# Substitutions in a minibinder against a phage gp6-like head-tail connector protein

The target was a phage gp6-like head-tail connector protein from bacteria.

Target sequence: MITLADAKAHLRVEDSAEDTLISGYIDAATEHIEGRVGWRLREPTELTWRLYSNGSDQLWLHQPIGADDVLEVRDSSGDEVDAGDYVSRGYYLLRTDGYRWPLGHAFEVDVVAGYVAGSGRSDLMQACRIIVADLYEQRQDLAQTMAGEGIQPLGQVDRILSRYERVRV

Starting binder sequence: SSKEIKLLILLNKFAKYLRIEDKEKREEERKNMIEAIREVELDNEKVVKVAKRLLKKKKNPKKKEVYKIVIKEFQ

Structure prediction before any mutation:
Amino acid sequence: MITLADAKAHLRVEDSAEDTLISGYIDAATEHIEGRVGWRLREPTELTWRLYSNGSDQLWLHQPIGADDVLEVRDSSGDEVDAGDYVSRGYYLLRTDGYRWPLGHAFEVDVVAGYVAGSGRSDLMQACRIIVADLYEQRQDLAQTMAGEGIQPLGQVDRILSRYERVRV
Amino acid sequence: SSKEIKLLILLNKFAKYLRIEDKEKREEERKNMIEAIREVELDNEKVVKVAKRLLKKKKNPKKKEVYKIVIKEFQ
Repeated sequence: MITLADAKAHLRVEDSAEDTLISGYIDAATEHIEGRVGWRLREPTELTWRLYSNGSDQLWLHQPIGADDVLEVRDSSGDEVDAGDYVSRGYYLLRTDGYRWPLGHAFEVDVVAGYVAGSGRSDLMQACRIIVADLYEQRQDLAQTMAGEGIQPLGQVDRILSRYERVRV
Repeated sequence: SSKEIKLLILLNKFAKYLRIEDKEKREEERKNMIEAIREVELDNEKVVKVAKRLLKKKKNPKKKEVYKIVIKEFQ
């Protein structure tokens, strides 16, 4: 989610002695956020999503996908939907020319999803930094963690991530 | 790999937008495509392998022509 250099700057660590450990914290923090948000946040990869139309001109995606990262859309027969018939608006594919996605039809959408480290959303990168710092400090200073710091930092993470969770219901 | 994902995105982009009906635009777009693919810095063998995979997998005739052009240029 974040670069090793970003994490080290946030932790105020200058040497390389703990690089492998801190990289492990980045991975753990990233996986935690992915589990709560429901997005792929680690390195970009090809995925296929099976999405159902609500009958509108908007075919909703699982996470924001840029136009170049939408590789192909196929209808329920497996036939390609022409790329000229839609445009990505990030969270959904907008059907062009006044047409709608047929109600209740399933569409397979091939995408590239995920983020190069340091290129993701700023709020999710901040949540990642906070979790990495919490993991790092728990290892090194138990007495300070008893002063209630775990409540405040995790509270900020919960506030950030709640924005993504409110839509799932 | 990261470079293979970049290539996949580029091939998909050019397969969507290549104007094969207009001879002058087609030649300019083809040159731009070849240059962009070379900038990914993959071995020609890997470029051809990805293009052959797409050629087998995809049904769209216009997209297939793009993959054939890439195979011919990089083999």

Nothing was measured at the bench: all structures and effects on binding were computed.

## Isoleucine in place of Arg53

In our computational screen, isoleucine in place of the binder's Arg53 was predicted to leave binding about unchanged. This helix 3 arginine only grazed target Glu46, and isoleucine found no lasting partner. Helix 1 gained some contacts and lost others, including Leu8's packing. The starting design remained the template, the best design so far and the basis for the next variant.

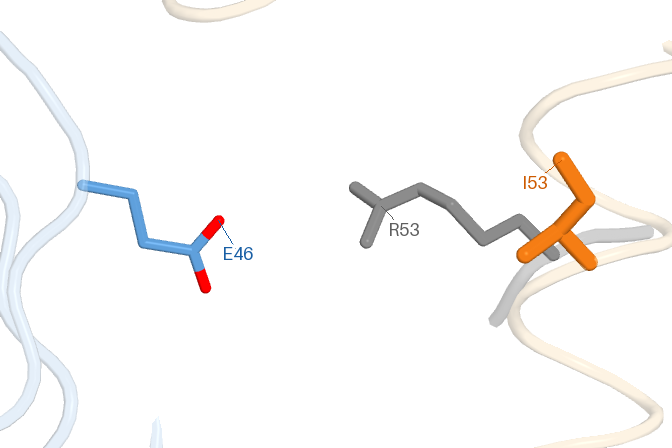
Isoleucine (orange) in place of binder Arg53 (gray), with target Glu46 in blue. Throughout, dashed lines are the polar contacts of just the one model drawn; the discussion ignores those that don't recur across predictions.

## Histidine in place of Lys63

The binder received histidine in place of Lys63, and the predicted outcome was essentially no change. The helix 4 lysine had formed a salt bridge with target Glu80, which the shorter, mostly neutral histidine scarcely reached. Binder Lys58 also lost its bridge to target Asp110 but escaped the like charge of target Arg74, perhaps offsetting the losses. The template was kept.

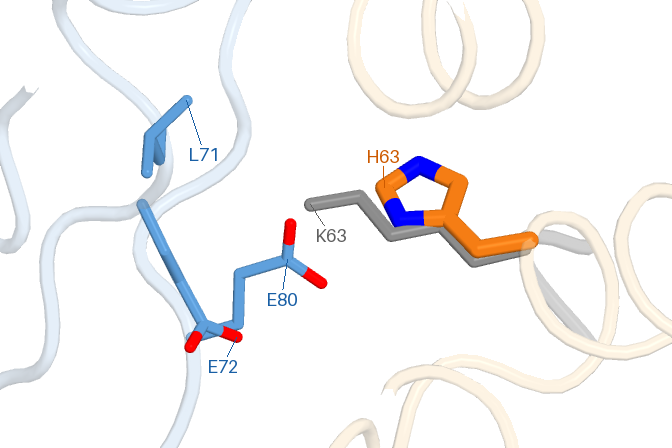
Histidine in place of binder Lys63, with target Leu71, Glu72 and Glu80.

## Tyrosine in place of Asn12

The variant with tyrosine in place of Asn12 showed a large loss in predicted affinity. From helix 1, asparagine had hydrogen-bonded to the backbone of target Val70 and rested against Leu71. With tyrosine, the binder could not be placed reliably, possibly because the ring was too bulky so near the target's main chain. Asparagine stayed.

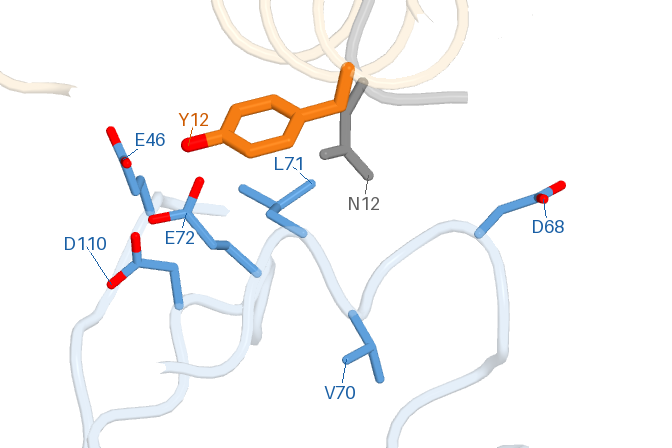
Tyrosine in place of binder Asn12, with target Glu46, Asp68, Val70, Leu71, Glu72 and Asp110.

## Alanine in place of Arg53

Alanine in place of Arg53 was predicted to leave binding much as it was. Trimming the side chain to a methyl group removed only a glancing contact with target Glu46, suggesting that the arginine contributed little here. The template did not change.

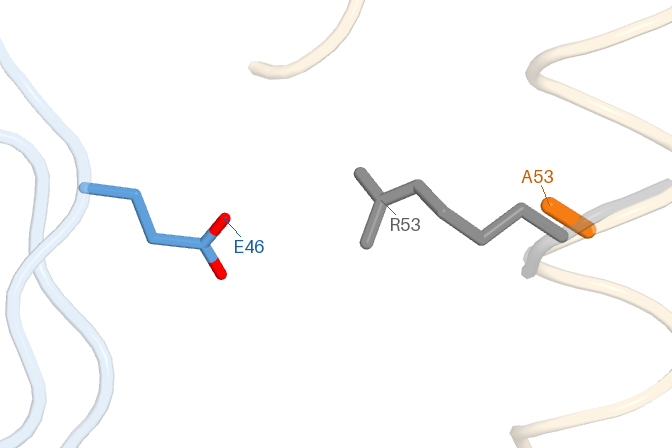
Alanine in place of binder Arg53, with target Glu46.

## Tyrosine in place of Leu8

Tyrosine was put in place of Leu8, and the computed outcome was a steep decline in binding. The helix 1 leucine had lain against target Glu46 and Leu71, whereas the variant had no dependable bound arrangement. A rigid aromatic ring may not have fitted between the helix and the target. The substitution was dropped.

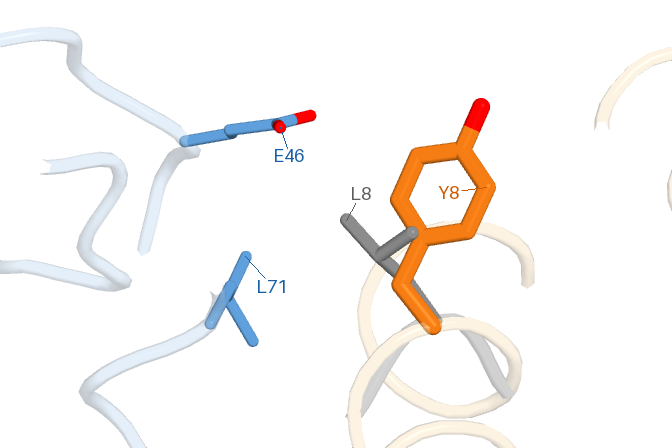
Tyrosine in place of binder Leu8, with target Glu46 and Leu71.

## Valine in place of Leu8

The variant with valine in place of Leu8 gained predicted affinity. Valine still packed against target Glu46, although it no longer did so against Leu71 in this model. The contacts alone did not explain the gain, but a smaller hydrophobic side chain may have let the helix settle more comfortably. This variant became the template.

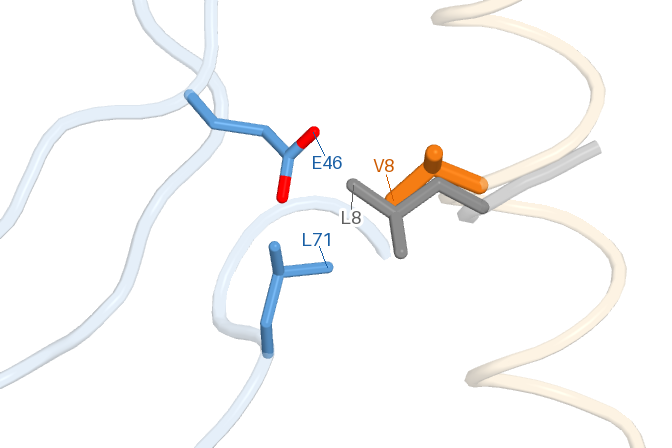
Valine in place of binder Leu8, with target Glu46 and Leu71.

## Leucine in place of Ile5 and Val8, glutamine of Asn12, glutamate of Lys56

Together, these substitutions were predicted to weaken binding greatly. Binder Leu5 kept isoleucine's packing against target Pro44, Thr45 and Val112, and Gln12 touched target Leu71 and bonded to the Val70 backbone. Binder Leu8, however, only brushed the target, and position 56 stayed out of contact.

Elsewhere, binder Ile9 lost its packing against target Asp68, and salt bridges to target Glu46 and Asp110 gave way to others with Glu72 and Asp82. The longer side chains at 8 and 12 may have shifted the binder, but no single substitution could be blamed. None was kept.

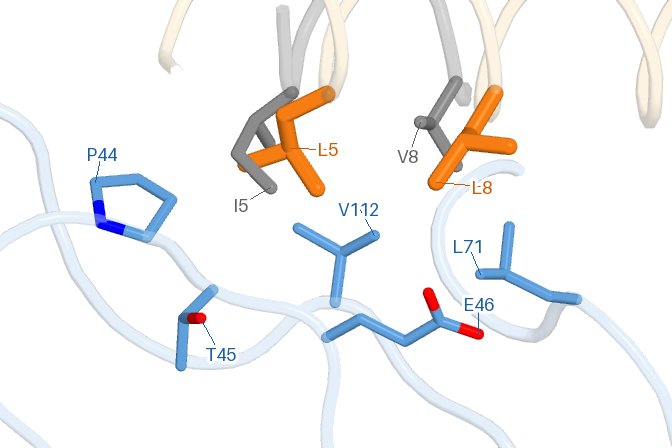
Leucine in place of binder Ile5 and Val8, with target Pro44, Thr45, Glu46, Leu71 and Val112.

## Aspartate in place of Ile5, isoleucine of Val8, arginine of Asn60 and Lys63

These changes were made at once, and predicted binding fell sharply. No trustworthy complex emerged. In the template, binder Ile5 and Val8 had supplied packing, while Asn60 and Lys63 engaged target Glu80. Pressing a charged aspartate against the nonpolar Pro44 and Val112 of the target was a plausible cost, though it was not tested alone. The template stood.

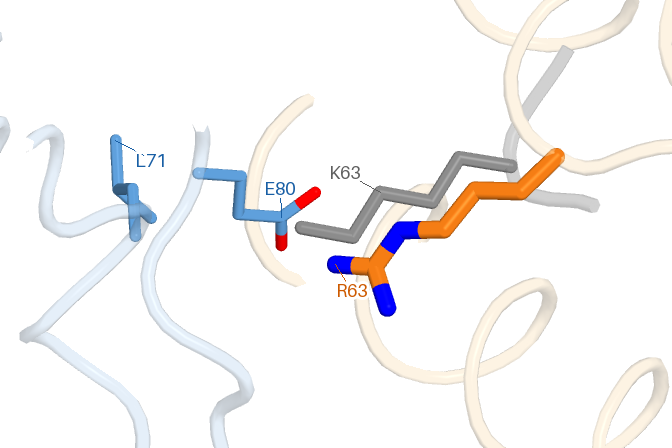
Arginine in place of binder Lys63, laid onto the earlier design's pose, with target Leu71 and Glu80.

## Lysine in place of Arg30, tyrosine of Lys58

The variant carrying this pair showed a gain in predicted affinity. Position 30, in helix 2, had no lasting target contact either way. In the binder's loop, Lys58 had bridged to target Glu72 but sat near the positive Arg74. Tyrosine kept the packing against Glu72, hydrogen-bonded to target Asp110 and removed that repulsion.

Binder Asn12 and Lys63 also gained bonds to the target's backbone, and Asn60 settled against target Glu80. The loop chemistry offered a plausible explanation, although the substitutions were not separated. Both entered the template.

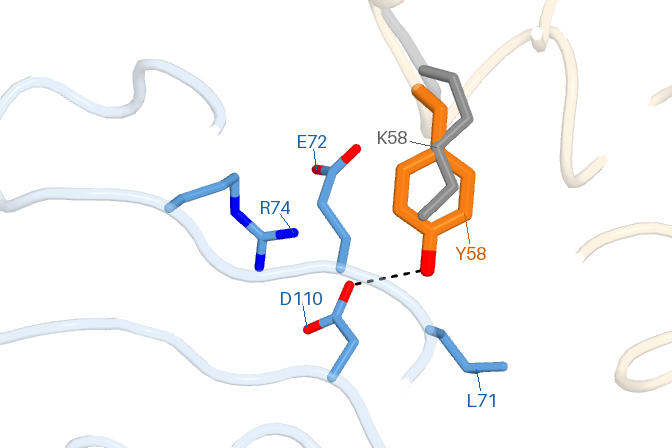
Tyrosine in place of binder Lys58, with target Leu71, Glu72, Arg74 and Asp110.

## Methionine in place of Lys16, arginine of Lys63

In our screen, this pair was predicted to weaken binding severely. Arginine reproduced lysine's contacts with target Leu71, Glu72 and Glu80. In helix 1, methionine could not replace lysine's hydrogen bond to the backbone of target Val70 and hardly met Ala83, while binder Lys13 lost its hold on target Asp68. The visible losses thus lay in helix 1, but arginine could not be cleared. Both lysines were retained.

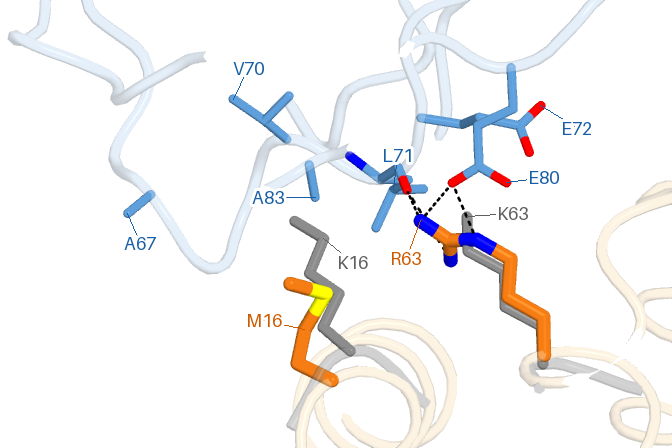
Arginine in place of binder Lys63 and methionine in place of Lys16, with target Ala67, Val70, Leu71, Glu72, Glu80 and Ala83.

## Glutamate in place of Lys56

Glutamate was introduced in place of Lys56, with no appreciable change in modelled binding. Neither side chain at this helix 3 position held on to the target, which probably made the charge reversal tolerable. Binder Asn12 switched its backbone partner from target Val70 to Leu71, and binder Asn60 and Lys63 lost some contact. The template kept lysine.

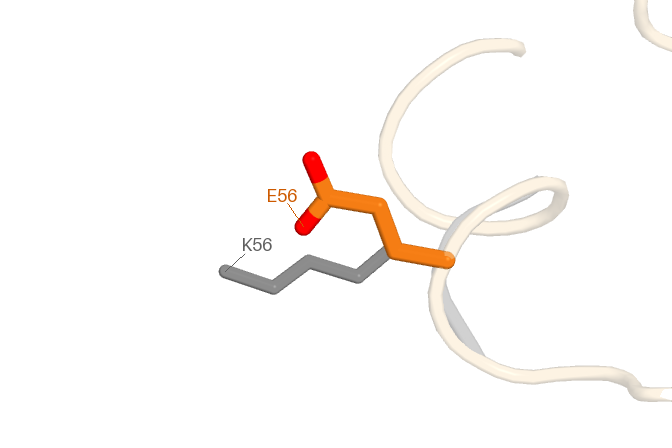
Glutamate in place of binder Lys56, with no target residue close enough to draw.

## Lysine in place of Leu10, methionine of Glu29, alanine of Met33, glutamate of Lys46

This combined variant gained predicted affinity. None of these binder positions, spread over helices 1 to 3, steadily touched the target before or after, so direct contacts did not explain the result.

Elsewhere, binder Ile5 added packing against target Glu46, and binder Asn12 and Lys16 engaged the backbone and carboxylate of target Asp68, respectively. Lys16 gave up its bond to target Val70, and binder Lys63 its bridge to target Glu80. A subtle adjustment of the helical bundle may have been responsible. The whole set passed into the template.

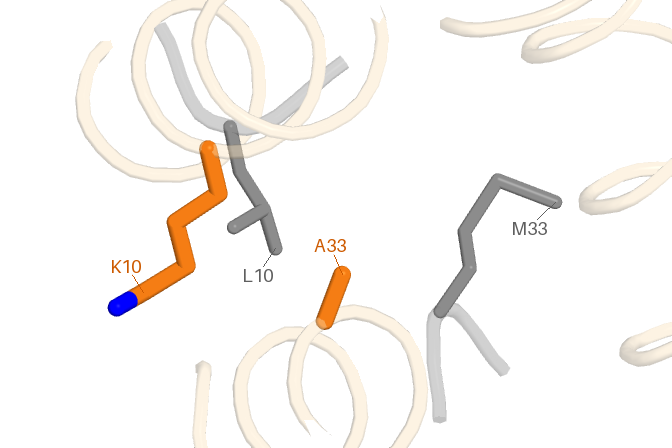
Lysine in place of binder Leu10 and alanine in place of Met33, with no target residue near enough to show.

## Leucine in place of Ile5, histidine of Lys16, glutamine of Arg19, arginine of Tyr58

These substitutions were predicted to make binding much weaker. Leucine preserved the contacts at position 5, although binder Val8 came away from target Glu46. Histidine lost lysine's links to target Ala67 and Asp68, and glutamine lost arginine's salt bridge to target Asp82.

Binder Arg58 bridged to target Glu72 and Asp110 but put positive charge back beside Arg74. New salt bridges there and from binder Lys57 and Lys63 apparently did not compensate, and the individual costs remained unknown. The variant was set aside.

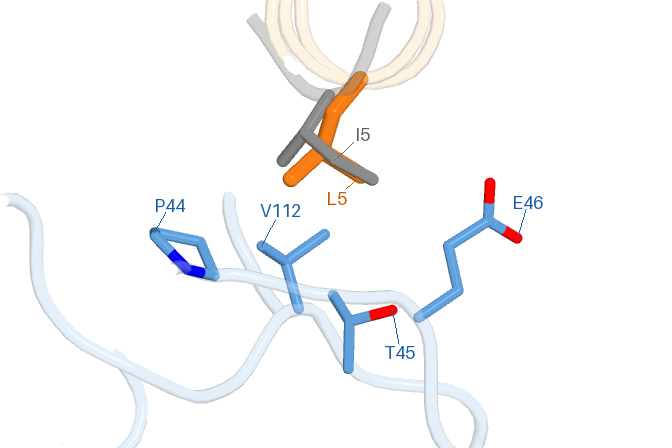
Leucine in place of binder Ile5, with target Pro44, Thr45, Glu46 and Val112.

## Tryptophan in place of Tyr58

The binder was given tryptophan in place of Tyr58, and the outcome was a large decline in predicted binding. Tryptophan lay against target Glu72 and Asp110 but lacked tyrosine's hydrogen bond to Asp110, and binder Ile5 lost contact with target Glu46. An aromatic ring alone seemed insufficient, so tyrosine's hydroxyl or smaller size probably mattered. Tyrosine stayed.

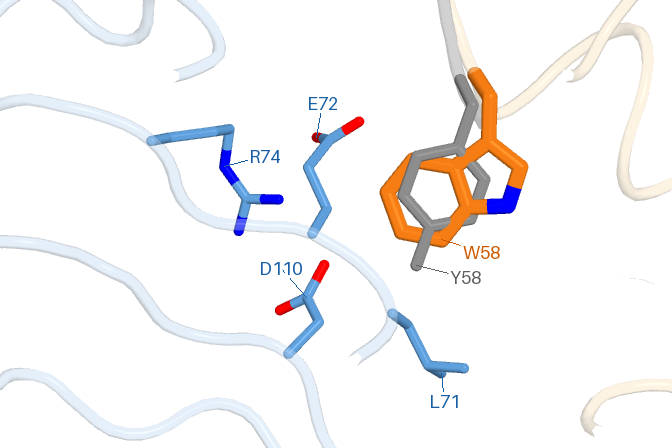
Tryptophan in place of binder Tyr58, with target Leu71, Glu72, Arg74 and Asp110.

## Phenylalanine in place of Val8 and Arg19

The variant with phenylalanine at both positions suffered a large loss in predicted affinity, and its placement on the target was uncertain. In the template, Val8 had nestled against target Glu46 and Leu71, and Arg19 had paired with target Asp82. Crowding at 8 would echo the earlier tyrosine result, but removing the charge at 19 could also have contributed. Neither substitution was adopted.

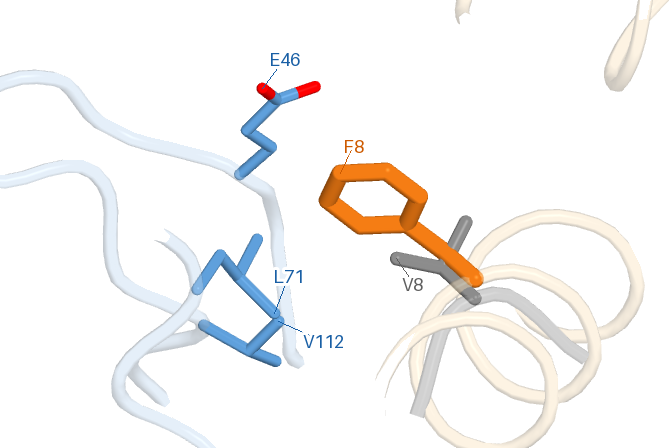
Phenylalanine in place of binder Val8, with target Glu46, Leu71 and Val112.

## The final design and what the predictions favored

The best design carried Val8, Lys10, Met29, Lys30, Ala33, Glu46 and Tyr58. It was predicted to bind far better than the starting binder, through a confidently modelled interface.

Final binder sequence: SSKEIKLVIKLNKFAKYLRIEDKEKREEMKKNAIEAIREVELDNEEVVKVAKRLLKKYKNPKKKEVYKIVIKEFQ

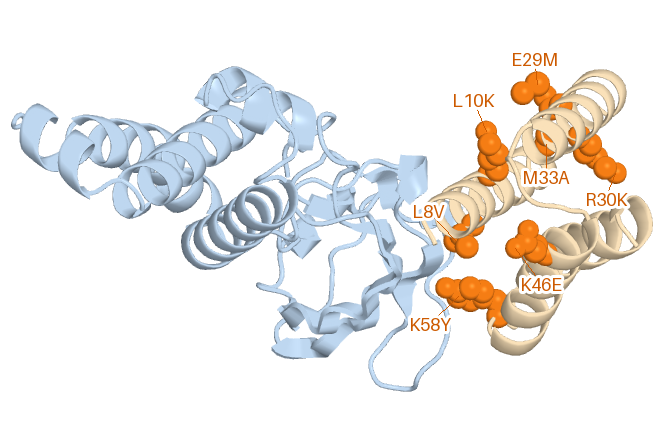
The final complex, with the target pale blue, the binder pale orange and side chains that differ from the start as orange spheres.

Along binder helix 1, the predictions favored hydrophobic packing followed by polar contacts. Ile5 and Ile9 covered the patch around target Val112, a small valine suited position 8, and Asn12 offered a compact amide to the target's backbone. The positive Lys13, Lys16 and Arg19 then met target Asp68 and Asp82, although their individual contributions were not isolated.

Beyond that helix, the predictions favored a neutral hydrogen-bonding ring, tyrosine, at binder position 58, beside target Glu72, Arg74 and Asp110. Binder Asn60 and Lys63 added polar contacts, while positions 53, 56 and 63 tolerated the single substitutions tried.

The clearest things to avoid were tyrosine at 8 or 12 and tryptophan at 58. Evidence from combined substitutions also argued, less firmly, against a charge at 5, phenylalanine at 8, and removing the positive charges at 16 and 19.